Biochemist: The target is thymidylate kinase from Actinomycetes: MFLTFEGIDGSGKTTLSSAVAQRLRERGNHVVLFHKKSVPPGVDPYVERHLKTLGRLLWDDADRQPIHLLGNDHWVRIMAAYFAATTETVIRPALSDGAIVVTDNWYYKFIARMTINTAHPRHDFDDVFGALDRPSRTFFLDVDPEAAAVRKGHFTQGEVGKHQRDGADTADGFVHYQTKVAAFYRDLASEQGWDVISPGLRTPAELAEVVVDSLDRVR

The starting minibinder is: GDEDFDEKLDELLDYVIKDGGKIHIEYDPDGNAWVKTDNNTYVLPQDQFTEFLEILDDEDDRNFPF

Predicted complex (target, then binder):
């Protein structure tokens, strides 16, 4: 099983994915919680160096570099290559070993940001990412952007759309940008039949039990 | 306690964010995350590990090209 948790920034998806992973381990499963900064132990040293190189290009210094000189088509393909390499060297081997793979976001967050920040139609990215493995189950945490803003209290330029005007780290900027991201996710959830979660006042532990119980009904 | 976590967190964030290091993550039977760097191993309870991941995700949002 390959599970992902999607939602706007501040939706609680990291807390829920961790709680689900822990609950699945308590039931006797081998669970790999994938994170883009992590490489599984025992990966070939060449693969580790390759993923580190892609990670440096994508996550570590991009904000300080004149990235626009390489163009959006370049960055879209580098991102897709990262997810393709990760799928082949991390996701598929873990699944073949009988692990449940859990991730906080898959590539969908980045398609949302590319679509919103570059004004390209979403289908321009479907050809590049559409050949990648889809999760077995995708859980969308559908929360109000204003509620998410209250939960976070602090905002990065990426969370307010850093490619928009003077990237203000404010609650209003956050709500405006994350409303667009929520609309993107709602469209995908409807189109692809994702599981929609409205957290309400439920604790992460209560939500994790709901998620884990739903996996038994589909096995 | 908390002082130990703050120190572990600062070291891990320096390794991942400043040095561009990759981590390896394993779990023990109690659900603690064993976060391994080239030189050290950090054992984090699930709540501390979740906080570490949230900080990394915030930093990645700052640095991502789009």
């Amino acid at each position: 099983m390959f599970l992902t948790f999607e939602g706007i920034d501040g939706s609680g998806k990291t807390t829920l994915s961790s709680a689900v992973a822990q609950r699945l381990r308590e039931r006797g499963n081998h669970v790999v919680l994938f994170h883009k900064k992590s490489v599984p132990p025992g990966v070939d040293p060449y693969v580790e160096r390759h993923l580190k190189t892609l990670g440096r290009l994508l996550w570590d210094d991009a904000d300080r570099q004149p990235i626009h000189l390489l163009g959006n088509d370049h960055w879209v393909r580098i991102m897709a290559a990262y997810f393709a390499a990760t799928t082949e060297t991390v996701i598929r081997p873990a699944l073949s070993d009988g692990a449940i793979v859990v991730t906080d976001n898959w590539y969908y967050k980045f398609i949302a940001r590319m679509t919103i920040n570059t004004a390209h139609p979403r289908h321009d990215f479907d050809d590049v990412f559409g050949a990648l493995d889809r999760p077995s189950r995708t859980f969308f945490l559908d929360v109000d952007p204003e509620a998410a803003a209250v939960r976070k209290g602090h905002f990065t330029q990426g969370e307010v759309g850093k490619h928009q005007r003077d990237g203000a780290d404010t609650a209003d900027g956050f709500v405006h940008y994350q409303t667009k991201v929520a609309a993107f996710y709602r469209d995908l959830a409807s189109e692809q039949g994702w599981d929609v979660i409205s957290p309400g006042l439920r604790t992460p532990a209560e939500l994790a039990e709901v998620v884990v119980d739903s996996l038994d009904r589909v096995r | 306690g908390d002082e130990d976590f703050d120190e572990k967190l600062d070291e891990l964030l320096d390794y991942v964010i400043k040095d561009g290091g990759k981590i390896h993550i394993e779990y023990d039977p109690d659900g603690n995350a064993w976060v391994k760097t080239d030189n050290n191993t950090y054992v984090l309870p699930q709540d501390q590990f979740t906080e570490f991941l949230e900080i990394l995700d915030d930093e990645d949002d700052r640095n991502f090209p789009f």

How does it sit?

Structural biologist: Binder Ile23 pairs backbones with target Lys37 and Val39. The binder's second helix runs past target Thr14 and His35 toward Lys109 and Arg113, and its Phe64-Pro65-Phe66 tail lies against target Trp59, Trp75 and Phe110. All structures and binding outcomes here are computed, not measured.

Biochemist: Do Glu54Tyr and Asp61Asn cost us binding?

Structural biologist: Yes, the predicted loss is large, with no reliable pose. Glu54 hydrogen-bonded to target Thr15, and Asp61 formed salt bridges with target Lys109 and Arg113, which neutral asparagine cannot replace.

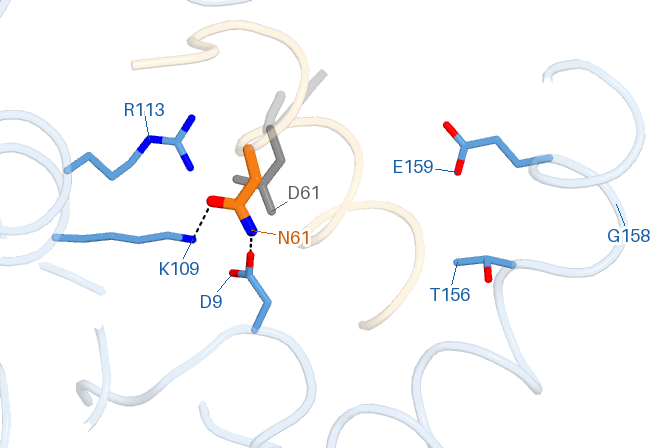
Asp61Asn near target Lys109 and Arg113, with old side chains gray, new ones orange and target residues blue. These views use one predicted model apiece and draw its polar contacts as dashes; the text goes by what most predictions agree on, which may be fewer bonds.

Biochemist: Are Ile25His and Gly31Ser likely to be harmful?

Structural biologist: Yes, predicted binding falls sharply and the placement becomes uncertain. Ile25 rested on target Ser38, where polar histidine may fit poorly; Gly31 only grazed target Gln22.

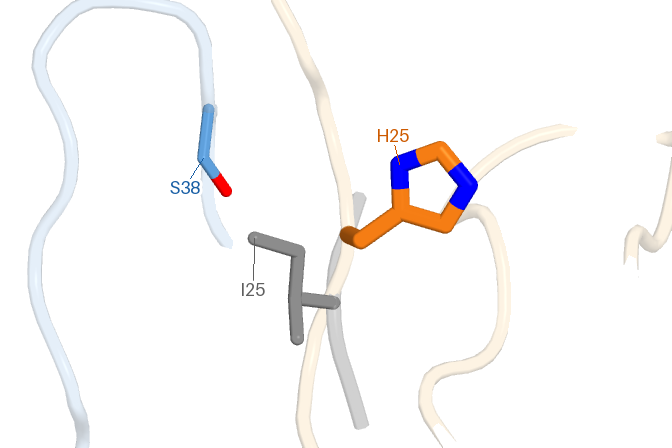
Ile25His by target Ser38, overlaid on the earlier pose.

Biochemist: What would you expect from Gln46Met, Asp60Arg and Arg62Lys?

Structural biologist: Expect much weaker binding, without a trustworthy pose. Gln46 and Arg62 hydrogen-bonded to target Ser18 and Lys162 respectively. Binder Asp60 paired with target Lys36 and Lys37, which could repel arginine.

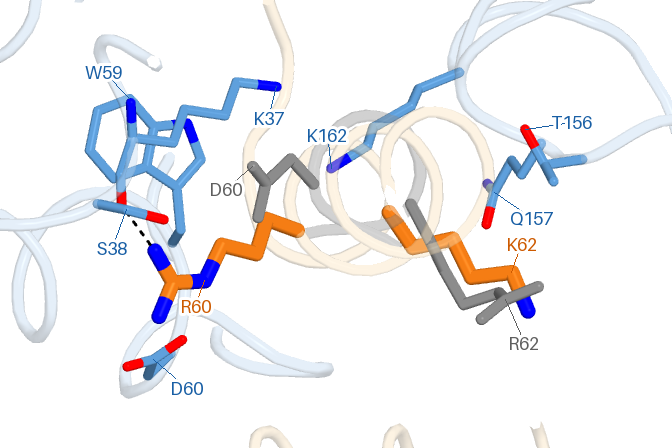
Asp60Arg and Arg62Lys with target Lys37, Trp59 and Lys162.

Biochemist: Is there a cost to Ile23Ala with Tyr27Trp?

Structural biologist: Yes, a large predicted one, and no dependable pose. Ile23 covered target Ser38, and Tyr27 lay against target Arg25 and Leu33. Alanine might undersupport the backbone pairing, but neither mutation is isolated.

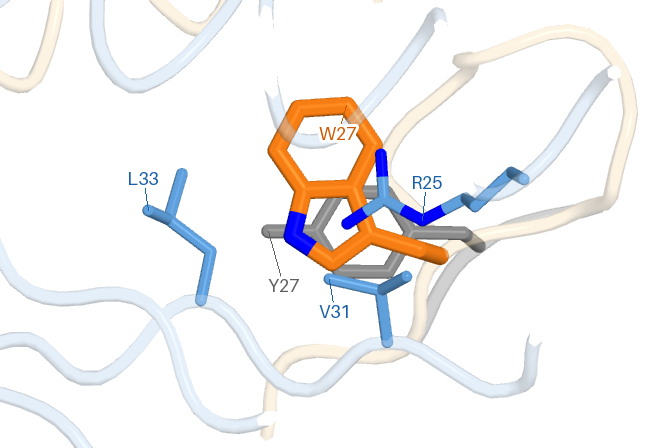
Tyr27Trp by target Arg25 and Leu33, overlaid on the earlier pose.

Biochemist: Could Ile23Thr, His24Thr and Asp60Trp be harmful?

Structural biologist: Yes, predicted binding weakens, leaving the pose unresolved. The mutations shrink Ile23, replace the histidine that hydrogen-bonded to target Glu48, and put uncharged bulk beside target Lys36 and Lys37.

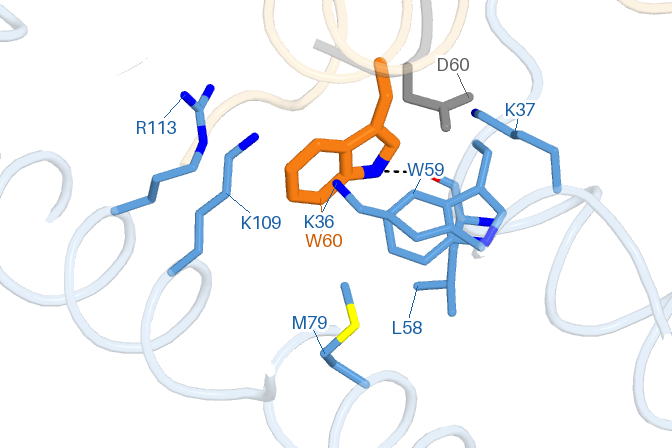
Asp60Trp among target Lys36, Lys37 and Trp59.

Biochemist: What should we expect from Phe49Asp and Asp58Asn?

Structural biologist: Expect far weaker binding, with no convincing placement. Asn58 cannot keep the salt bridge to target Lys152. Phe49 hardly reached target Leu33, so it might instead support the binder's fold.

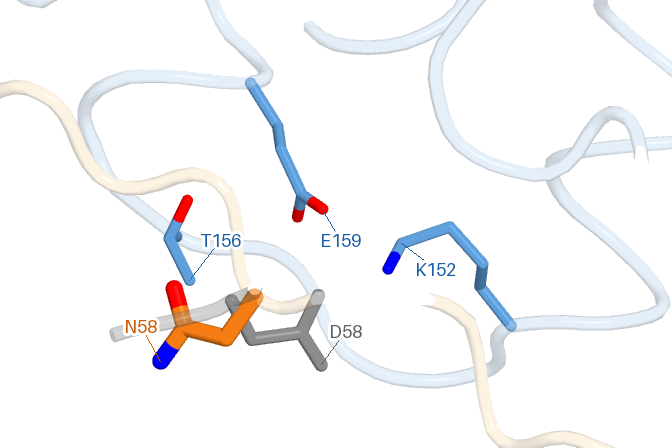
Asp58Asn near target Lys152 and Glu159.

Biochemist: Do Asp60Ser and Phe64His cost anything?

Structural biologist: No, predicted binding holds, though the template stays unchanged. Ser60 gives up the lysine salt bridges, suggesting they are dispensable. His64 keeps a ring against target Trp59, Met79 and Phe110.

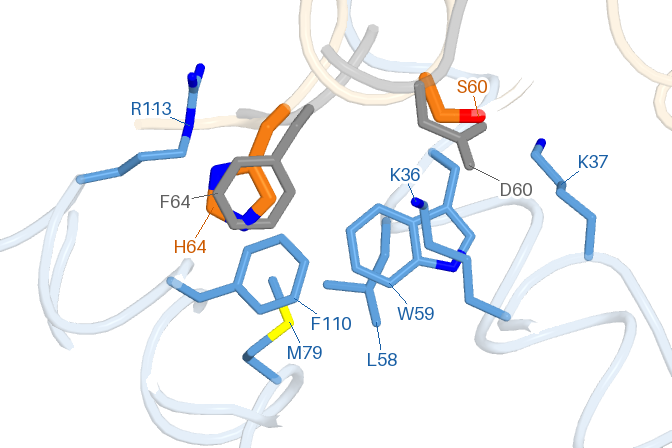
Asp60Ser and Phe64His around target Lys36, Trp59 and Phe110.

Biochemist: Are Tyr27Trp and Gln46Phe likely to hurt?

Structural biologist: No, the predicted gain is large, and this becomes the template. Phe46 trades a hydrogen bond to target Ser18 for packing across target Thr15, Ser18 and Ala19, plausibly suiting these small helical residues. Trp27 keeps tyrosine's partners, and binder Phe49 settles onto target Leu33. The mutations share the credit, though Trp27's tolerance here casts suspicion on Ile23Ala earlier.

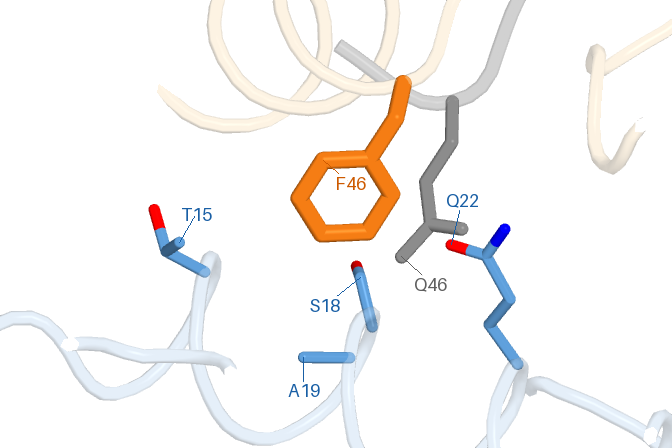
Gln46Phe against target Thr15, Ser18, Ala19 and Gln22.

Biochemist: What would you expect from Val16Thr, Lys22Leu and Asp60Ala?

Structural biologist: Expect stronger binding; all three enter the template. Thr16 gains a backbone hydrogen bond with target Lys37. Leu22 loses a hydrogen bond but adds packing on target Leu51, and removes a positive charge beside target Lys37 and Lys52. Ala60 still touches target Trp59, shedding both the salt bridges and a possible repulsion from the target's Asp60. Any of these could contribute.

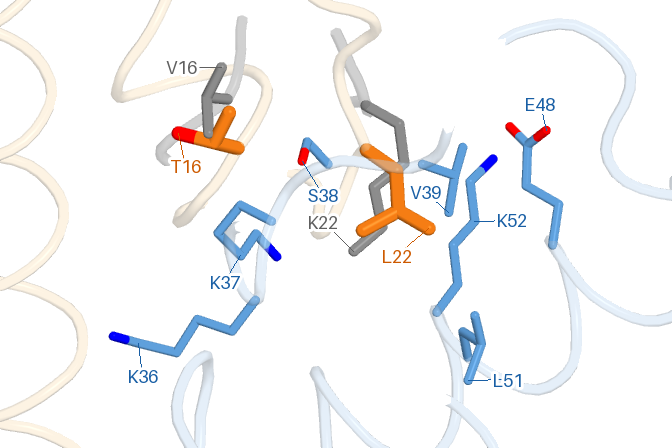
Lys22Leu and Val16Thr near target Lys37, Leu51 and Lys52.

Biochemist: Do we lose binding with Asp58Glu and Arg62Ala?

Structural biologist: No, it holds in the predictions, and the template stands. Glu58 preserves the bridge to target Lys152 and adds a hydrogen bond to target His154. Arg62 had little contact to lose.

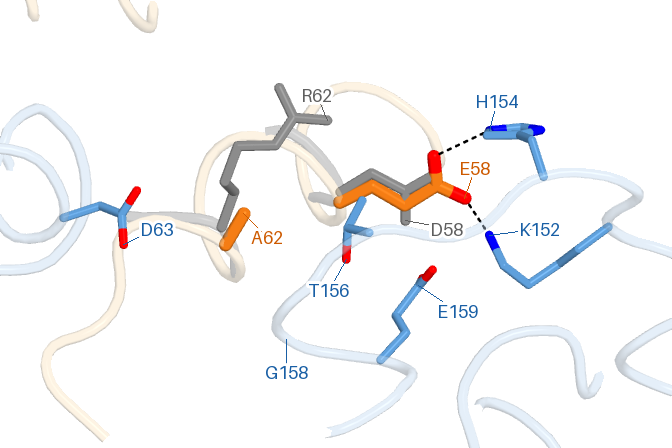
Asp58Glu and Arg62Ala near target Lys152, His154 and Thr156.

Biochemist: Might Glu7Lys, Ile17Val and Asp19Glu be harmful?

Structural biologist: No, they are predicted neutral and are not kept. Positions 7 and 17 scarcely engage the target, and Glu19 retains the backbone hydrogen bond with target Arg56.

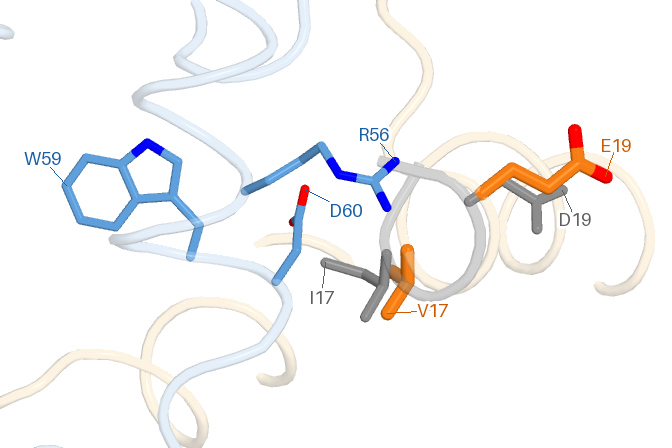
Asp19Glu and Ile17Val near target Arg56 and Asp60.

Biochemist: What do you expect from Phe46Ala and Asp61Phe?

Structural biologist: Expect weaker binding. Ala46 no longer reaches target Ser18, Ala19 or Gln22. Phe61 lies against target Lys109, Phe110 and Arg113, but forfeits the salt bridges. Either loss could be responsible.

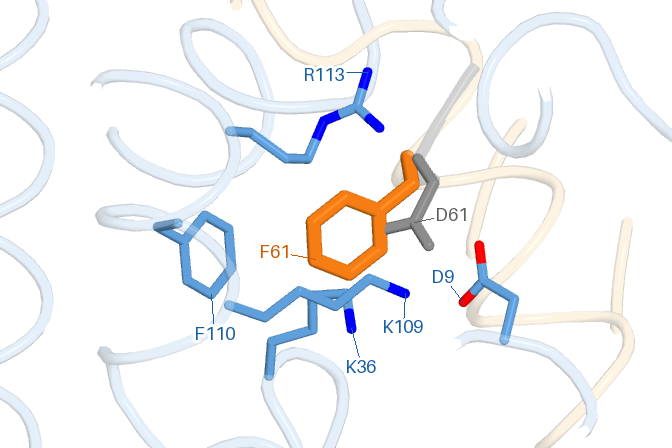
Asp61Phe among target Lys109, Phe110 and Arg113.

Biochemist: Would Trp27Asp, Phe46Tyr and Leu56Gly cost us?

Structural biologist: Yes, heavily, by prediction, although Asp27 gains a salt bridge with target Arg25. Tyr46 keeps only target Gln22. Gly56 abandons the packing on target His35 and Lys37, and may loosen the binder's helix.

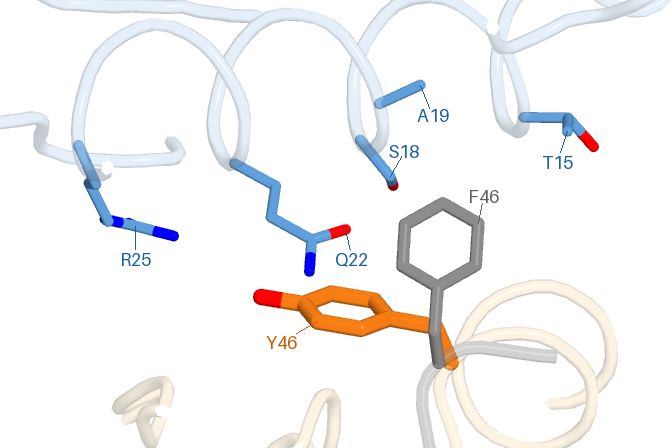
Phe46Tyr beside target Ser18, Ala19 and Gln22.

Biochemist: Are Trp27Tyr, Phe46Glu and Pro65Phe likely to do harm?

Structural biologist: Yes, predicted binding drops. Tyr27 still meets target Arg25, but Glu46 loses target Ser18 and Ala19. Phe65 leaves proline's site by target Leu58, Ile67 and Trp75 for target Phe110 and Asn117, so proline may help shape the tail.

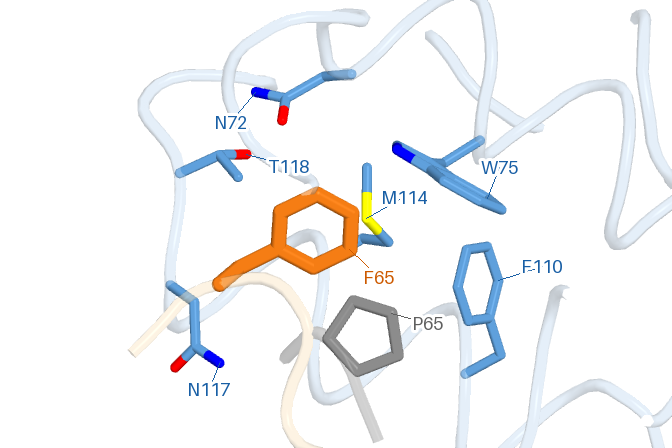
Pro65Phe near target Phe110 and Asn117, with the old binder overlaid on the new pose.

Biochemist: What would Lys18Gln, Leu53Ser and Asn63Tyr do?

Structural biologist: Expect much weaker binding. Lys18 was peripheral, but Ser53 nearly loses leucine's contact with target Thr14 and His35. Tyr63 stays against target Trp59 without asparagine's hydrogen bond to its backbone.

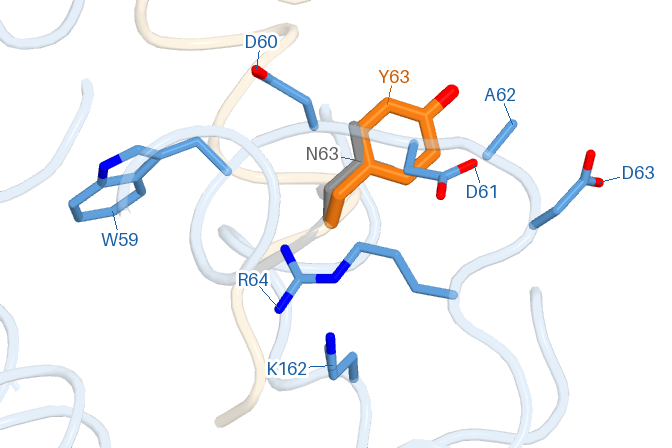
Asn63Tyr beside target Trp59 and Asp60.

Biochemist: Do Ile17His, Thr50Val and Ala60Asp carry a cost?

Structural biologist: No, predicted binding holds, so the template remains. His17 is peripheral, and Val50 rests on target Thr14 and Thr15. Binder Asp60 regains its lysine bridges, perhaps offset by the target's nearby Asp60.

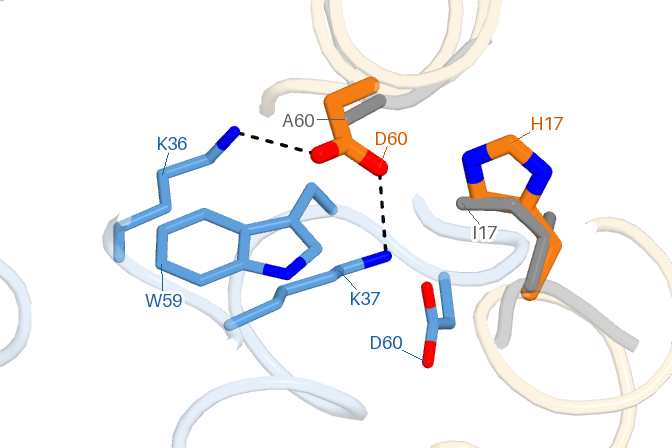
Ala60Asp and Ile17His near target Lys36, Lys37 and Asp60.

Biochemist: Would Ala60Gly, Asn63Asp and Phe66Leu be harmful?

Structural biologist: Yes, predicted binding declines. Gly60 only brushes target Trp59, and Asp63 leaves that residue to pair with target Arg113. Leu66 seems too small to replace phenylalanine's packing on target Trp75, Val76 and Met114.

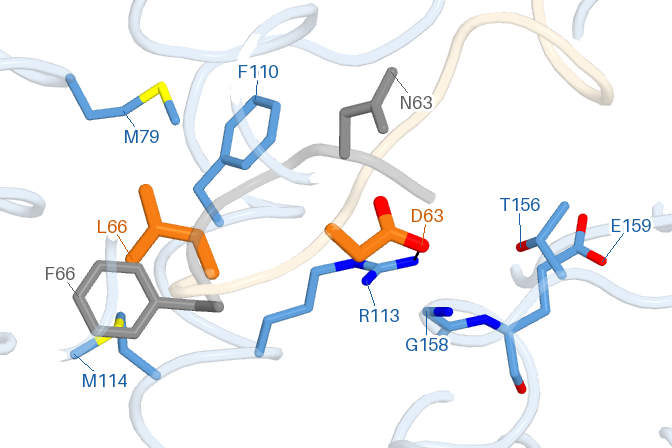
Phe66Leu and Asn63Asp near target Arg113 and Met114.

Biochemist: What would you expect from Ile17His, Pro65Ile and Phe66His?

Structural biologist: Expect weaker binding and a shifted pose. Ile65 moves to target Met114 and Asn117, while His66 leaves phenylalanine's largely hydrophobic site for target His68. His17 was tolerated before, so I suspect the tail mutations.

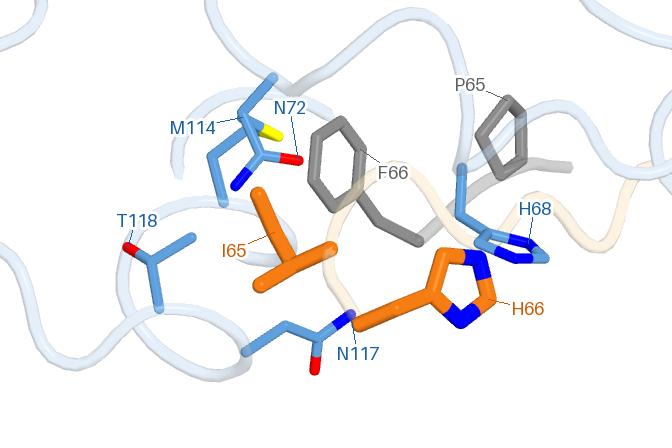
Pro65Ile and Phe66His near target His68 and Met114, with the old binder overlaid on the new pose.

Biochemist: Which design comes out best?

Structural biologist: The template from round nine, carrying Val16Thr, Lys22Leu, Tyr27Trp, Gln46Phe and Asp60Ala, is predicted to bind far better than the start: GDEDFDEKLDELLDYTIKDGGLIHIEWDPDGNAWVKTDNNTYVLPFDQFTEFLEILDDEADRNFPF

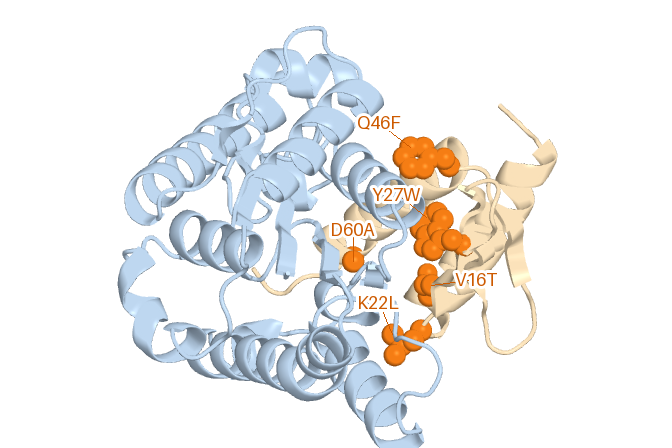
The final complex, with the target pale blue, the binder pale orange and mutated side chains as orange spheres.

Biochemist: So what does this target want?

Structural biologist: With the caveat that mutations came in groups, the predictions favor hydrophobic packing: binder Phe46 on target Ser18 and Ala19, Leu22 by target Leu51, Leu53 and Leu56 around target His35, and Pro65 and Phe66 against target Trp75. They favor rings at binder 27 and 64, Ile23 and Ile25 along the backbone pairing, and Asn63 at target Trp59. Acids suit binder 58 and 61, facing target Lys152, Lys109 and Arg113, while binder 60 accepts alanine, serine or aspartate. They disfavor arginine or tryptophan at 60, neutralizing 58 or 61, shrinking the hydrophobic anchors, and replacing Pro65 or Phe66.